Q: What is the target?

A: It is a HicB-like antitoxin domain-containing protein from an Acidobacteriota bacterium, possibly just one domain of it. The binder is a nanobody.

Q: Here is the target sequence: MQLHAVQVPVSAPVLVECIFWPEDDAWKGASQELSLSVHGSNFEETKRNMEAALQIYIQSVLHNHKTRQRKRD

And here is the starting nanobody: EVQLVESGGGVVQPGGSLRLSCAASGFTISDTSMYWYRQAAGIERELIARINRKGEILYVDSVKGRFTISRDNSENTMYLQMNSLRAEDTGLYYCAKDVRLNSYLDSNIWGQGTLVTVSS

Predicted starting complex, target first:
């Protein structure tokens, strides 16, 4: 009996509530639930920066979960 | 050596008032945006009010009309006047100074917090 190990790609949209506001001549954004804060020169840039920060955060959570599962071994 | 020290918290009945203070040292409070956050048990800190360098003020909807942020530049101190307090206002109140970590991420320097308890 042979085991087949393959990588299965997953794409799952995740919606995170964020707030954005002008700050002097710039913009800030925050996810209060996840304690993430970003800044940018305008709303669109700040939103893109928040998306980048969220993506890194979510990937780090998944990485930590995988590490804990393999530690059992 | 940036420090923020909150004071003025306490126990108050619903409908009551409190005034919080945030004494700053190691920087000039009017040179940066200053924030009030609060933290209820079991959740992360949430932004409630901001005063920027120009003195422009932002409140979140849950406190608008009840809370007033202000600052006294000669005392290097920020205030939060809290009126019409409700049970859901109970929590640890922090003042914060913004700090930029890199080209797009931010963090905060926090005080120790001052506890506000609204109970009958």
């Amino acid at each position: 009996m042979q085991l087949h190990a393959v990588q299965v790609p997953v794409s799952a949209p995740v919606l995170v509530e964020c707030i954005f506001w002008p700050e002097d001549d710039a913009w800030k954004g925050a996810s209060q639930e996840l304690s993430l804060s970003v800044h940018g020169s305008n709303f669109e840039e700040t939103k893109r920066n928040m998306e980048a920060a969220l993506q890194i955060y979510i990937q780090s959570v998944l990485h930590n979960h995988k590490t804990r599962q393999r530690k059992r071994d | 050596e940036v420090q923020l020290v909150e004071s003025g918290g306490g126990v108050v009945q619903p409908g009551g008032s409190l005034r919080l203070s945030c004494a700053a040292s190691g920087f000039t409070i009017s040179d940066t945006s200053m924030y009030w956050y609060r933290q209820a048990a079991g959740i992360e800190r949430e932004l409630i009010a901001r005063i920027n360098r120009k003195g422009e003020i932002l409140y979140v909807d849950s406190v608008k009309g009840r809370f007033t942020i202000s600052r006294d530049n000669s005392e290097n101190t920020m205030y939060l006047q809290m009126n019409s307090l409700r049970a859901e206002d109970t929590g640890l109140y922090y003042c914060a100074k913004d700090v930029r970590l890199n080209s797009y991420l931010d963090s905060n320097i926090w005080g120790q917090g001052t506890l506000v308890t609204v109970s009958s």

Where is the site?

A: It covers target strands carrying Trp21, Glu23, Lys28 and Ser37 through His39, a loop with Asp24 and Asp25, and helical residues including Gln32, Asn49 and Ala53. Numbering runs sequentially along each chain, without an antibody scheme. All structures and binding effects here are computed, and none is measured. Each variant is compared with the reference, the best design so far.

Q: Take binder replacements Arg100 to Thr and Tyr104 to Leu, together in CDR3. Stronger binder, weaker binder or no change?

A: Weaker, by prediction. In the reference, Arg100 rests against target His39, and Tyr104 against target Asn49 and Ala53. The variant cannot be placed reliably, so its contacts are unknown, and neither replacement can be blamed alone.

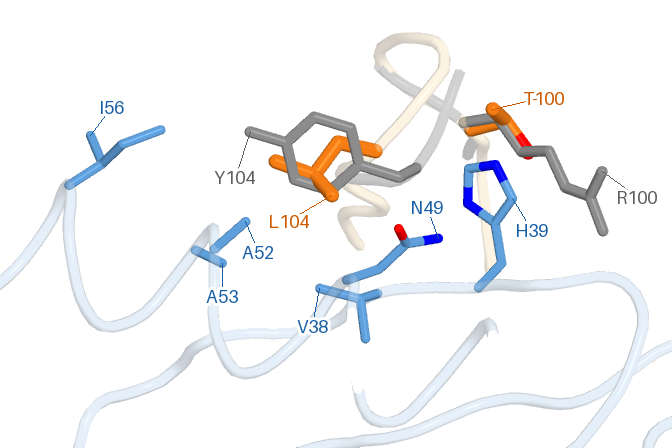
Arg100 to Thr and Tyr104 to Leu near target His39, Asn49 and Ala53, with old side chains gray, new ones orange and target residues blue. Only one of the repeated predictions is pictured each time, with dashes for its possible hydrogen bonds; the discussion ignores those that don't recur across predictions.

Q: Is it correct that Arg50 to Val with Glu56 to Ser, in CDR2, outperforms the reference?

A: Yes, by a large predicted margin, and this becomes the reference. Arg50 forms a salt bridge with target Glu23 and a hydrogen bond to the Pro22 backbone. Val50 instead lies against target Trp21 and Glu23, while binder Tyr35 shifts from Trp21 to Glu23 and binder Asn52 reaches Glu23 and Asp24. Position 56 has no lasting contact either way. Removing bulk may let neighbors settle closer, though this pair cannot apportion credit.

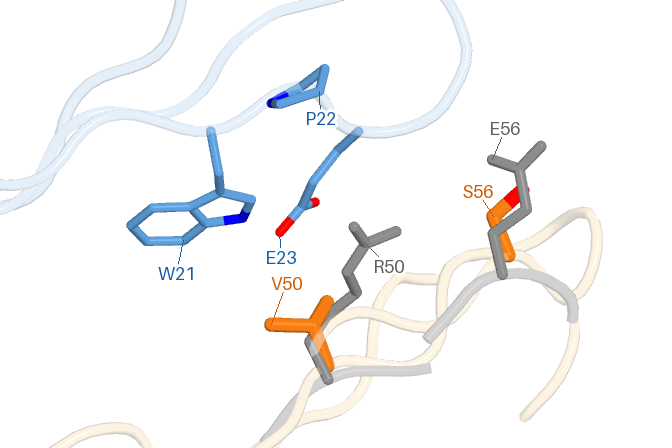
Arg50 to Val and Glu56 to Ser, with target Trp21, Pro22 and Glu23.

Q: Briefly, what does Ser33 to Asn in CDR1, with Leu105 to Ser in CDR3, do to binding?

A: It greatly impairs predicted binding. Asn33 keeps serine's hydrogen bond to target Glu23, and position 105 only grazes the target before and after. Elsewhere, some contacts form, but the binder's backbone loses hydrogen bonds to target Gln32 and Asp24. Either added bulk at 33 or lost hydrophobicity at 105 could contribute.

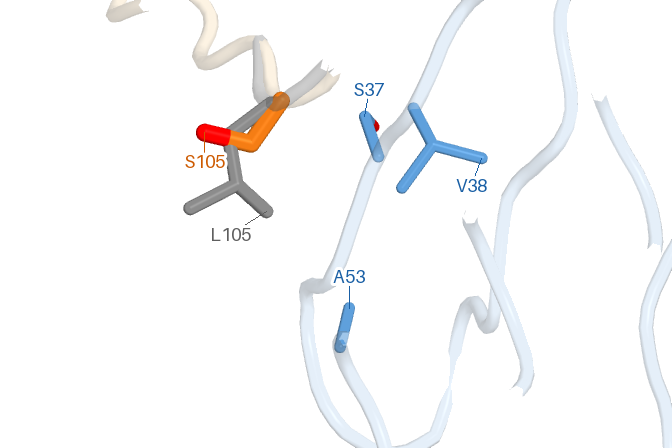
Leu105 to Ser beside target Ser37, Val38 and Ala53.

Q: Where does Tyr104 to Gln belong: stronger, weaker or unchanged?

A: Weaker, as modelled. Glutamine preserves the backbone pairing with target His39 and the contact with Asn49, but no longer covers Ala53. A broad aromatic ring probably suits this helix surface better than a flexible polar chain.

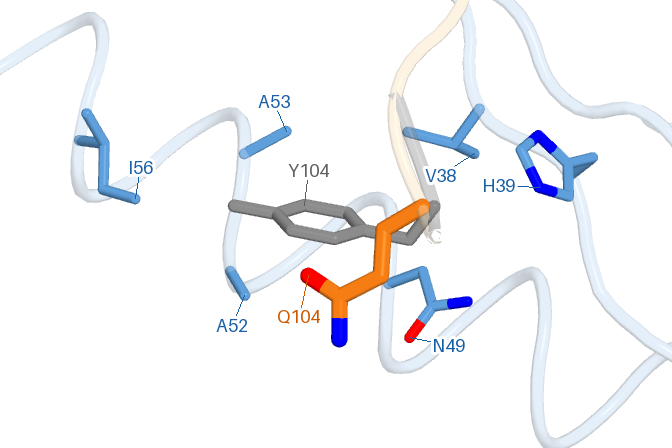
Tyr104 to Gln with target His39, Asn49 and Ala53.

Q: Does Asn52 to Thr, in CDR2, outperform the reference?

A: It is predicted to, and it is carried forward. Threonine retains the contacts with target Glu23 and Asp24 and adds a hydrogen bond to Asp24, suggesting that its hydroxyl is well placed for the acidic loop. Binder framework residues Glu44 and Leu47 also gain contacts with target Gln32 and Ile19, respectively.

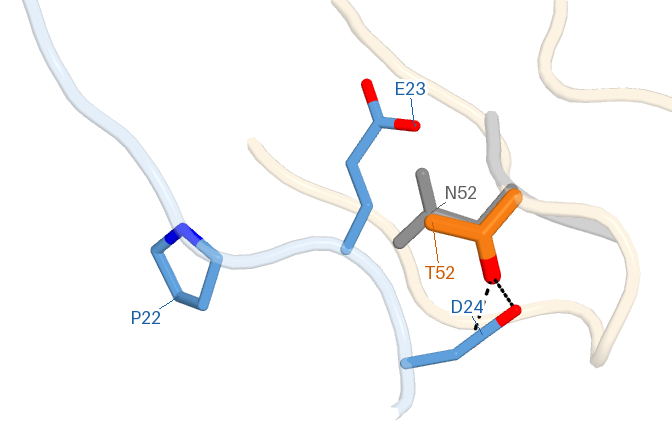
Asn52 to Thr beside target Pro22, Glu23 and Asp24.

Q: In short, how does Asp106 to Gln, in CDR3, affect binding?

A: It impairs computed binding. Aspartate forms a salt bridge with target Lys28 and hydrogen bonds to both the side chain and backbone of His39. Neutral glutamine keeps the backbone pairing with target Ser37 but loses those interactions. New bonds to His39 from binder Arg100 and Asn102 apparently do not compensate.

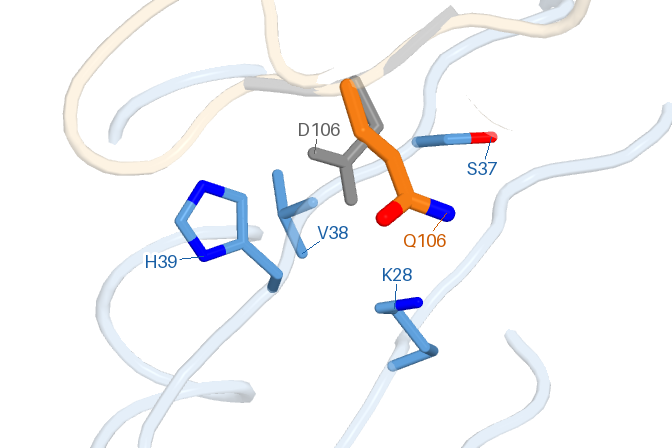
Asp106 to Gln with target Lys28, Ser37, Val38 and His39.

Q: How would you sort Tyr35 to Phe, in CDR1, with Tyr104 to Leu: stronger, weaker or unchanged?

A: Much weaker, in the prediction. Phenylalanine lacks the hydroxyl that Tyr35 offers target Glu23, and leucine lacks the ring that Tyr104 lays against target Asn49 and Ala53. Both losses may matter, but no dependable arrangement of the complex emerges to explain the result.

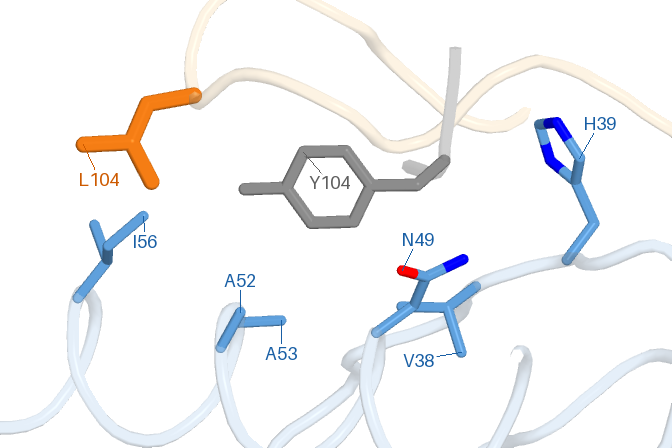
Tyr104 to Leu, overlaid on the reference pose, near target His39, Asn49 and Ala53.

Q: Is it fair to say Ser33 to Arg beats the reference?

A: No, it is predicted to underperform. Serine's hydrogen bond to target Glu23 gives way to a salt bridge and more side-chain contact. The charges are complementary, so the likelier difficulty is accommodating such a long residue.

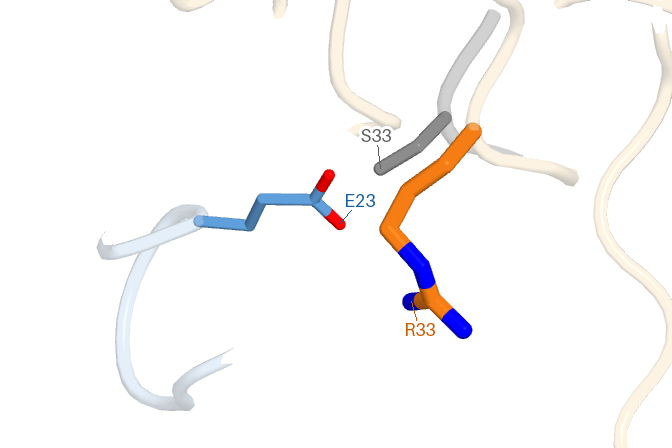
Ser33 to Arg beside target Glu23.

Q: Briefly, Leu105 to Met and binding?

A: No appreciable effect is predicted, so leucine stays. Leucine merely brushes the target, whereas methionine settles against target Ala53, and binder Tyr104 gains contact with target Ala52. That extra packing seems to be worth little.

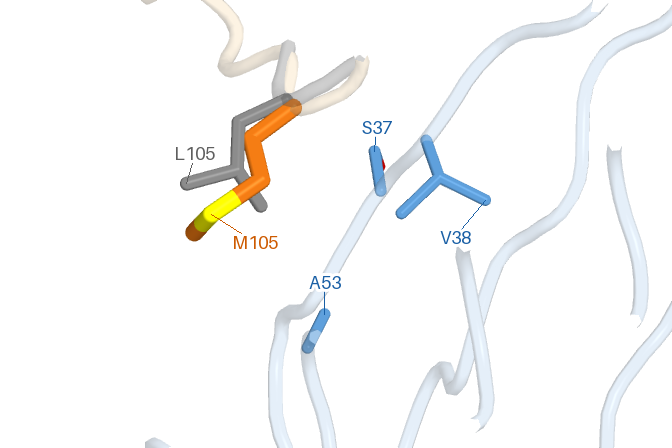
Leu105 to Met near target Ser37, Val38 and Ala53.

Q: Is Ser103 to Pro, in CDR3, stronger, weaker or the same?

A: Weaker, as computed. The backbone hydrogen bond to target His39 survives, while binder Leu47 loses its backbone bond to target Gln32. Proline may constrain the loop unfavorably, but the local contacts do not explain the decline.

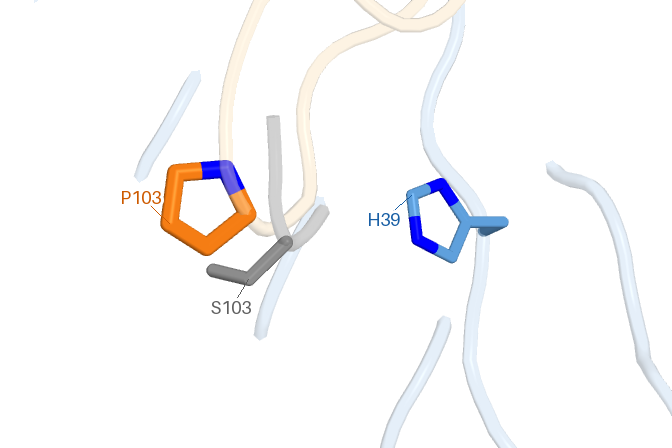
Ser103 to Pro beside target His39.

Q: Would Thr52 to Ser outperform the reference?

A: No, predicted performance is on par, and threonine stays. Serine gives up packing against target Glu23 and Asp24 but keeps the hydrogen bond to Asp24. This suggests that the hydroxyl matters more than threonine's methyl group.

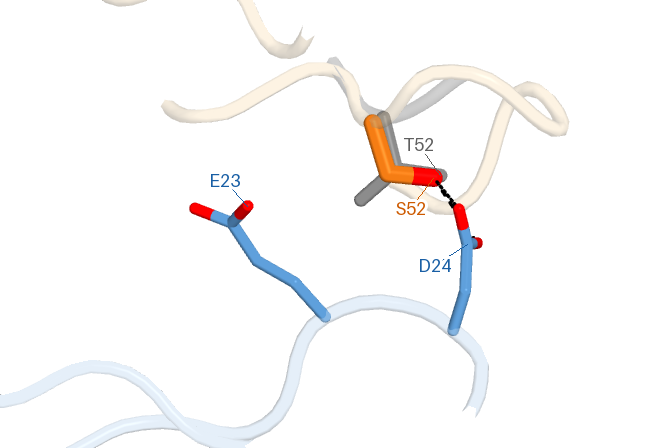
Thr52 to Ser with target Glu23 and Asp24.

Q: What does Val50 to Arg, together with Thr52 to Ser, do to binding?

A: It impairs modelled binding. Arg50 regains its salt bridge with target Glu23 and its bond to the Pro22 backbone, while Ser52 still bonds to target Asp24. Binder Tyr35 no longer packs against Glu23. Since Ser52 alone changes little, arginine is the likely cause, perhaps by crowding its neighbors.

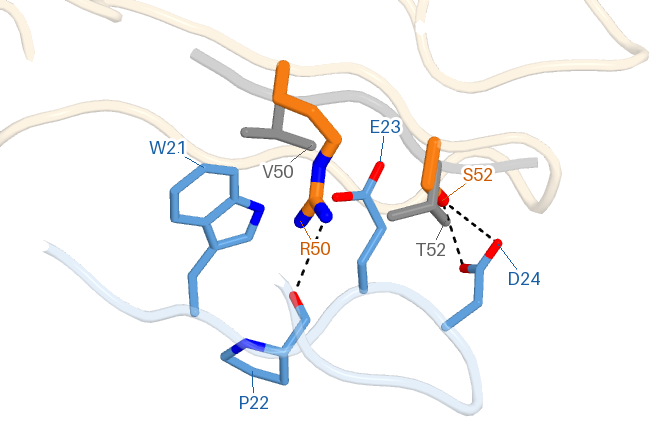
Val50 to Arg and Thr52 to Ser near target Trp21, Pro22, Glu23 and Asp24.

Q: Which bin takes Ser33 to Lys: stronger, weaker or no change?

A: Weaker is the prediction. Like arginine, lysine trades serine's hydrogen bond for a salt bridge with target Glu23, and here binder Tyr35 loses its packing against that residue. Again, size seems to cost more than charge repays.

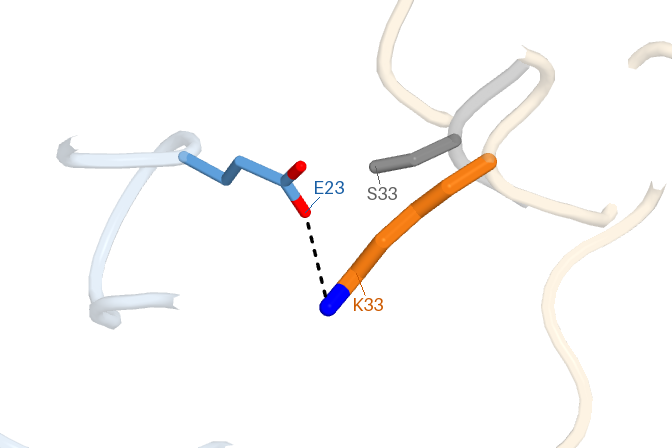
Ser33 to Lys beside target Glu23.

Q: Is it correct that Asp106 to Glu outperforms the reference?

A: No, it is expected to underperform. Glutamate keeps the salt bridge with target Lys28 and the backbone pairing with Ser37, but loses the Val38 contact and both hydrogen bonds to His39. Together with the glutamine variant, this suggests that aspartate's shorter reach matters and charge alone is insufficient.

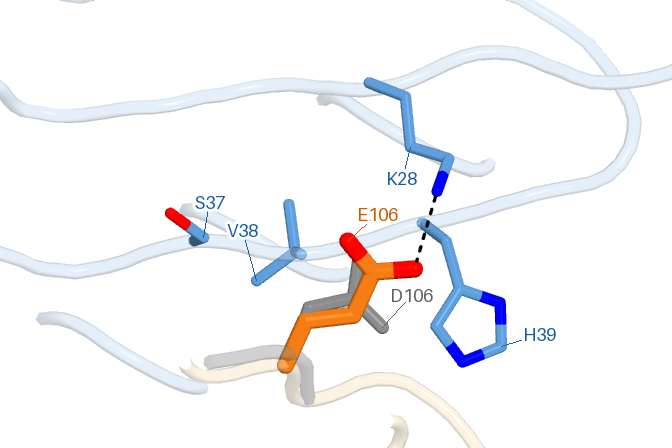
Asp106 to Glu with target Lys28, Ser37, Val38 and His39.

Q: In brief, Val50 to Asn and binding?

A: Essentially no predicted effect, so valine stays. Asparagine exchanges valine's packing against target Glu23 for a hydrogen bond to it. The position appears to accept a compact residue, whether polar or hydrophobic.

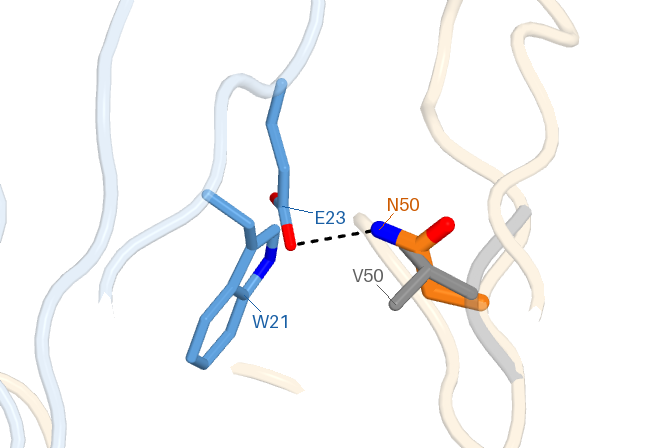
Val50 to Asn near target Trp21 and Glu23.

Q: Does Arg100 to Pro come out stronger, weaker or unchanged?

A: Weaker, by prediction. Arginine lies along target His39, which proline scarcely reaches. The cost may come from that lost contact, from a stiffer CDR3 backbone, or from both.

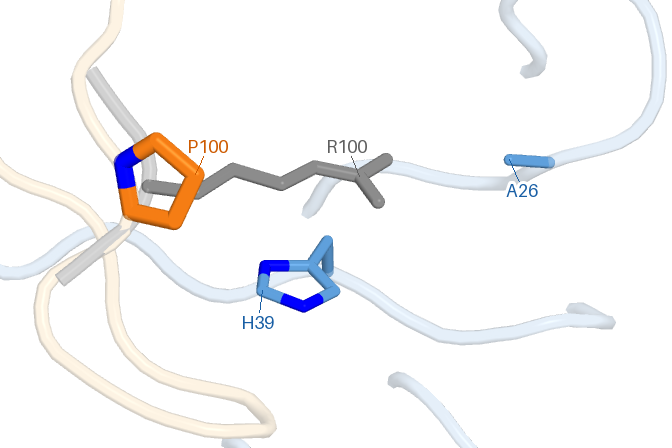
Arg100 to Pro with target Ala26 and His39.

Q: Does Ser33 to Glu do better than the reference?

A: No, its predicted binding is far worse. A hydroxyl that bonds to target Glu23 becomes a negative charge close to that same acid. Binder Tyr35 also loses its packing on Glu23, and binder Leu47 its backbone bond to target Gln32. Repulsion probably adds to the size penalty suggested by arginine and lysine.

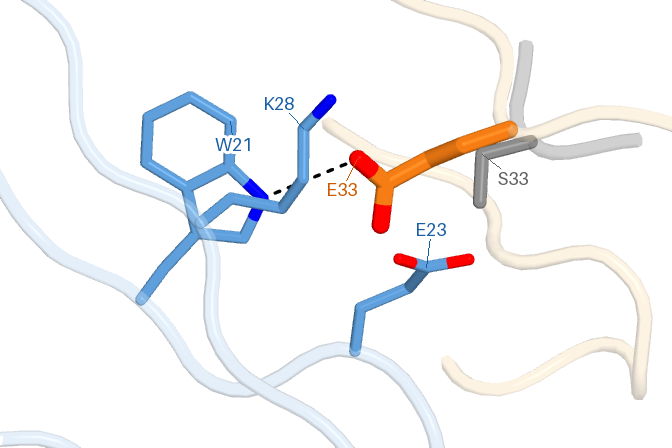
Ser33 to Glu near target Trp21, Glu23 and Lys28.

Q: Which design ranks highest overall?

A: The one carrying Arg50 to Val, Asn52 to Thr and Glu56 to Ser. It is predicted to bind far better than the start, with moderate confidence in the modelled interface.

Its sequence is: EVQLVESGGGVVQPGGSLRLSCAASGFTISDTSMYWYRQAAGIERELIAVITRKGSILYVDSVKGRFTISRDNSENTMYLQMNSLRAEDTGLYYCAKDVRLNSYLDSNIWGQGTLVTVSS

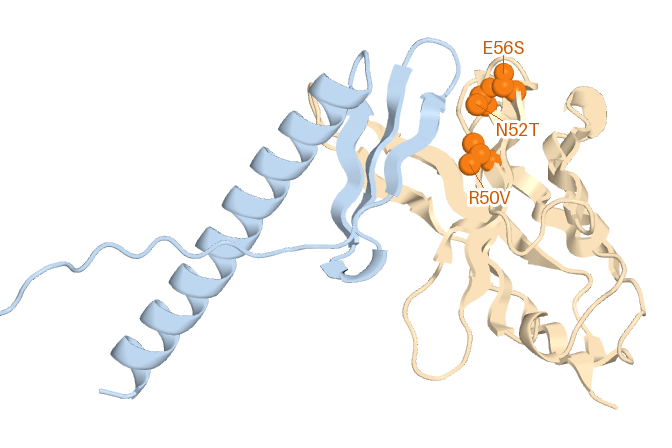
The whole complex, with the target pale blue, the binder pale orange, and binder Val50, Thr52 and Ser56 as orange spheres.

Q: What does this target want from a binder?

A: The predictions favor a CDR3 that pairs its backbone with target Ser37 and His39. There they prefer a short acid at binder position 106 for target Lys28 and His39, tyrosine at 104 against the helix, and arginine over proline at 100. Leucine and methionine serve about equally at 105.

Around target Glu23 and Asp24, they favor compact binder residues: serine at 33, valine or asparagine at 50, and threonine or serine at 52. Binder Tyr35 and Lys54 also engage this acidic patch, while Leu47 and Leu58 cover target Trp21, though no variant isolates their contributions.

The predictions disfavor long side chains at 33 and 50, even when they form salt bridges, and especially glutamate at 33. They also argue against lengthening Asp106, removing the ring at 104, or putting proline at 100 or 103.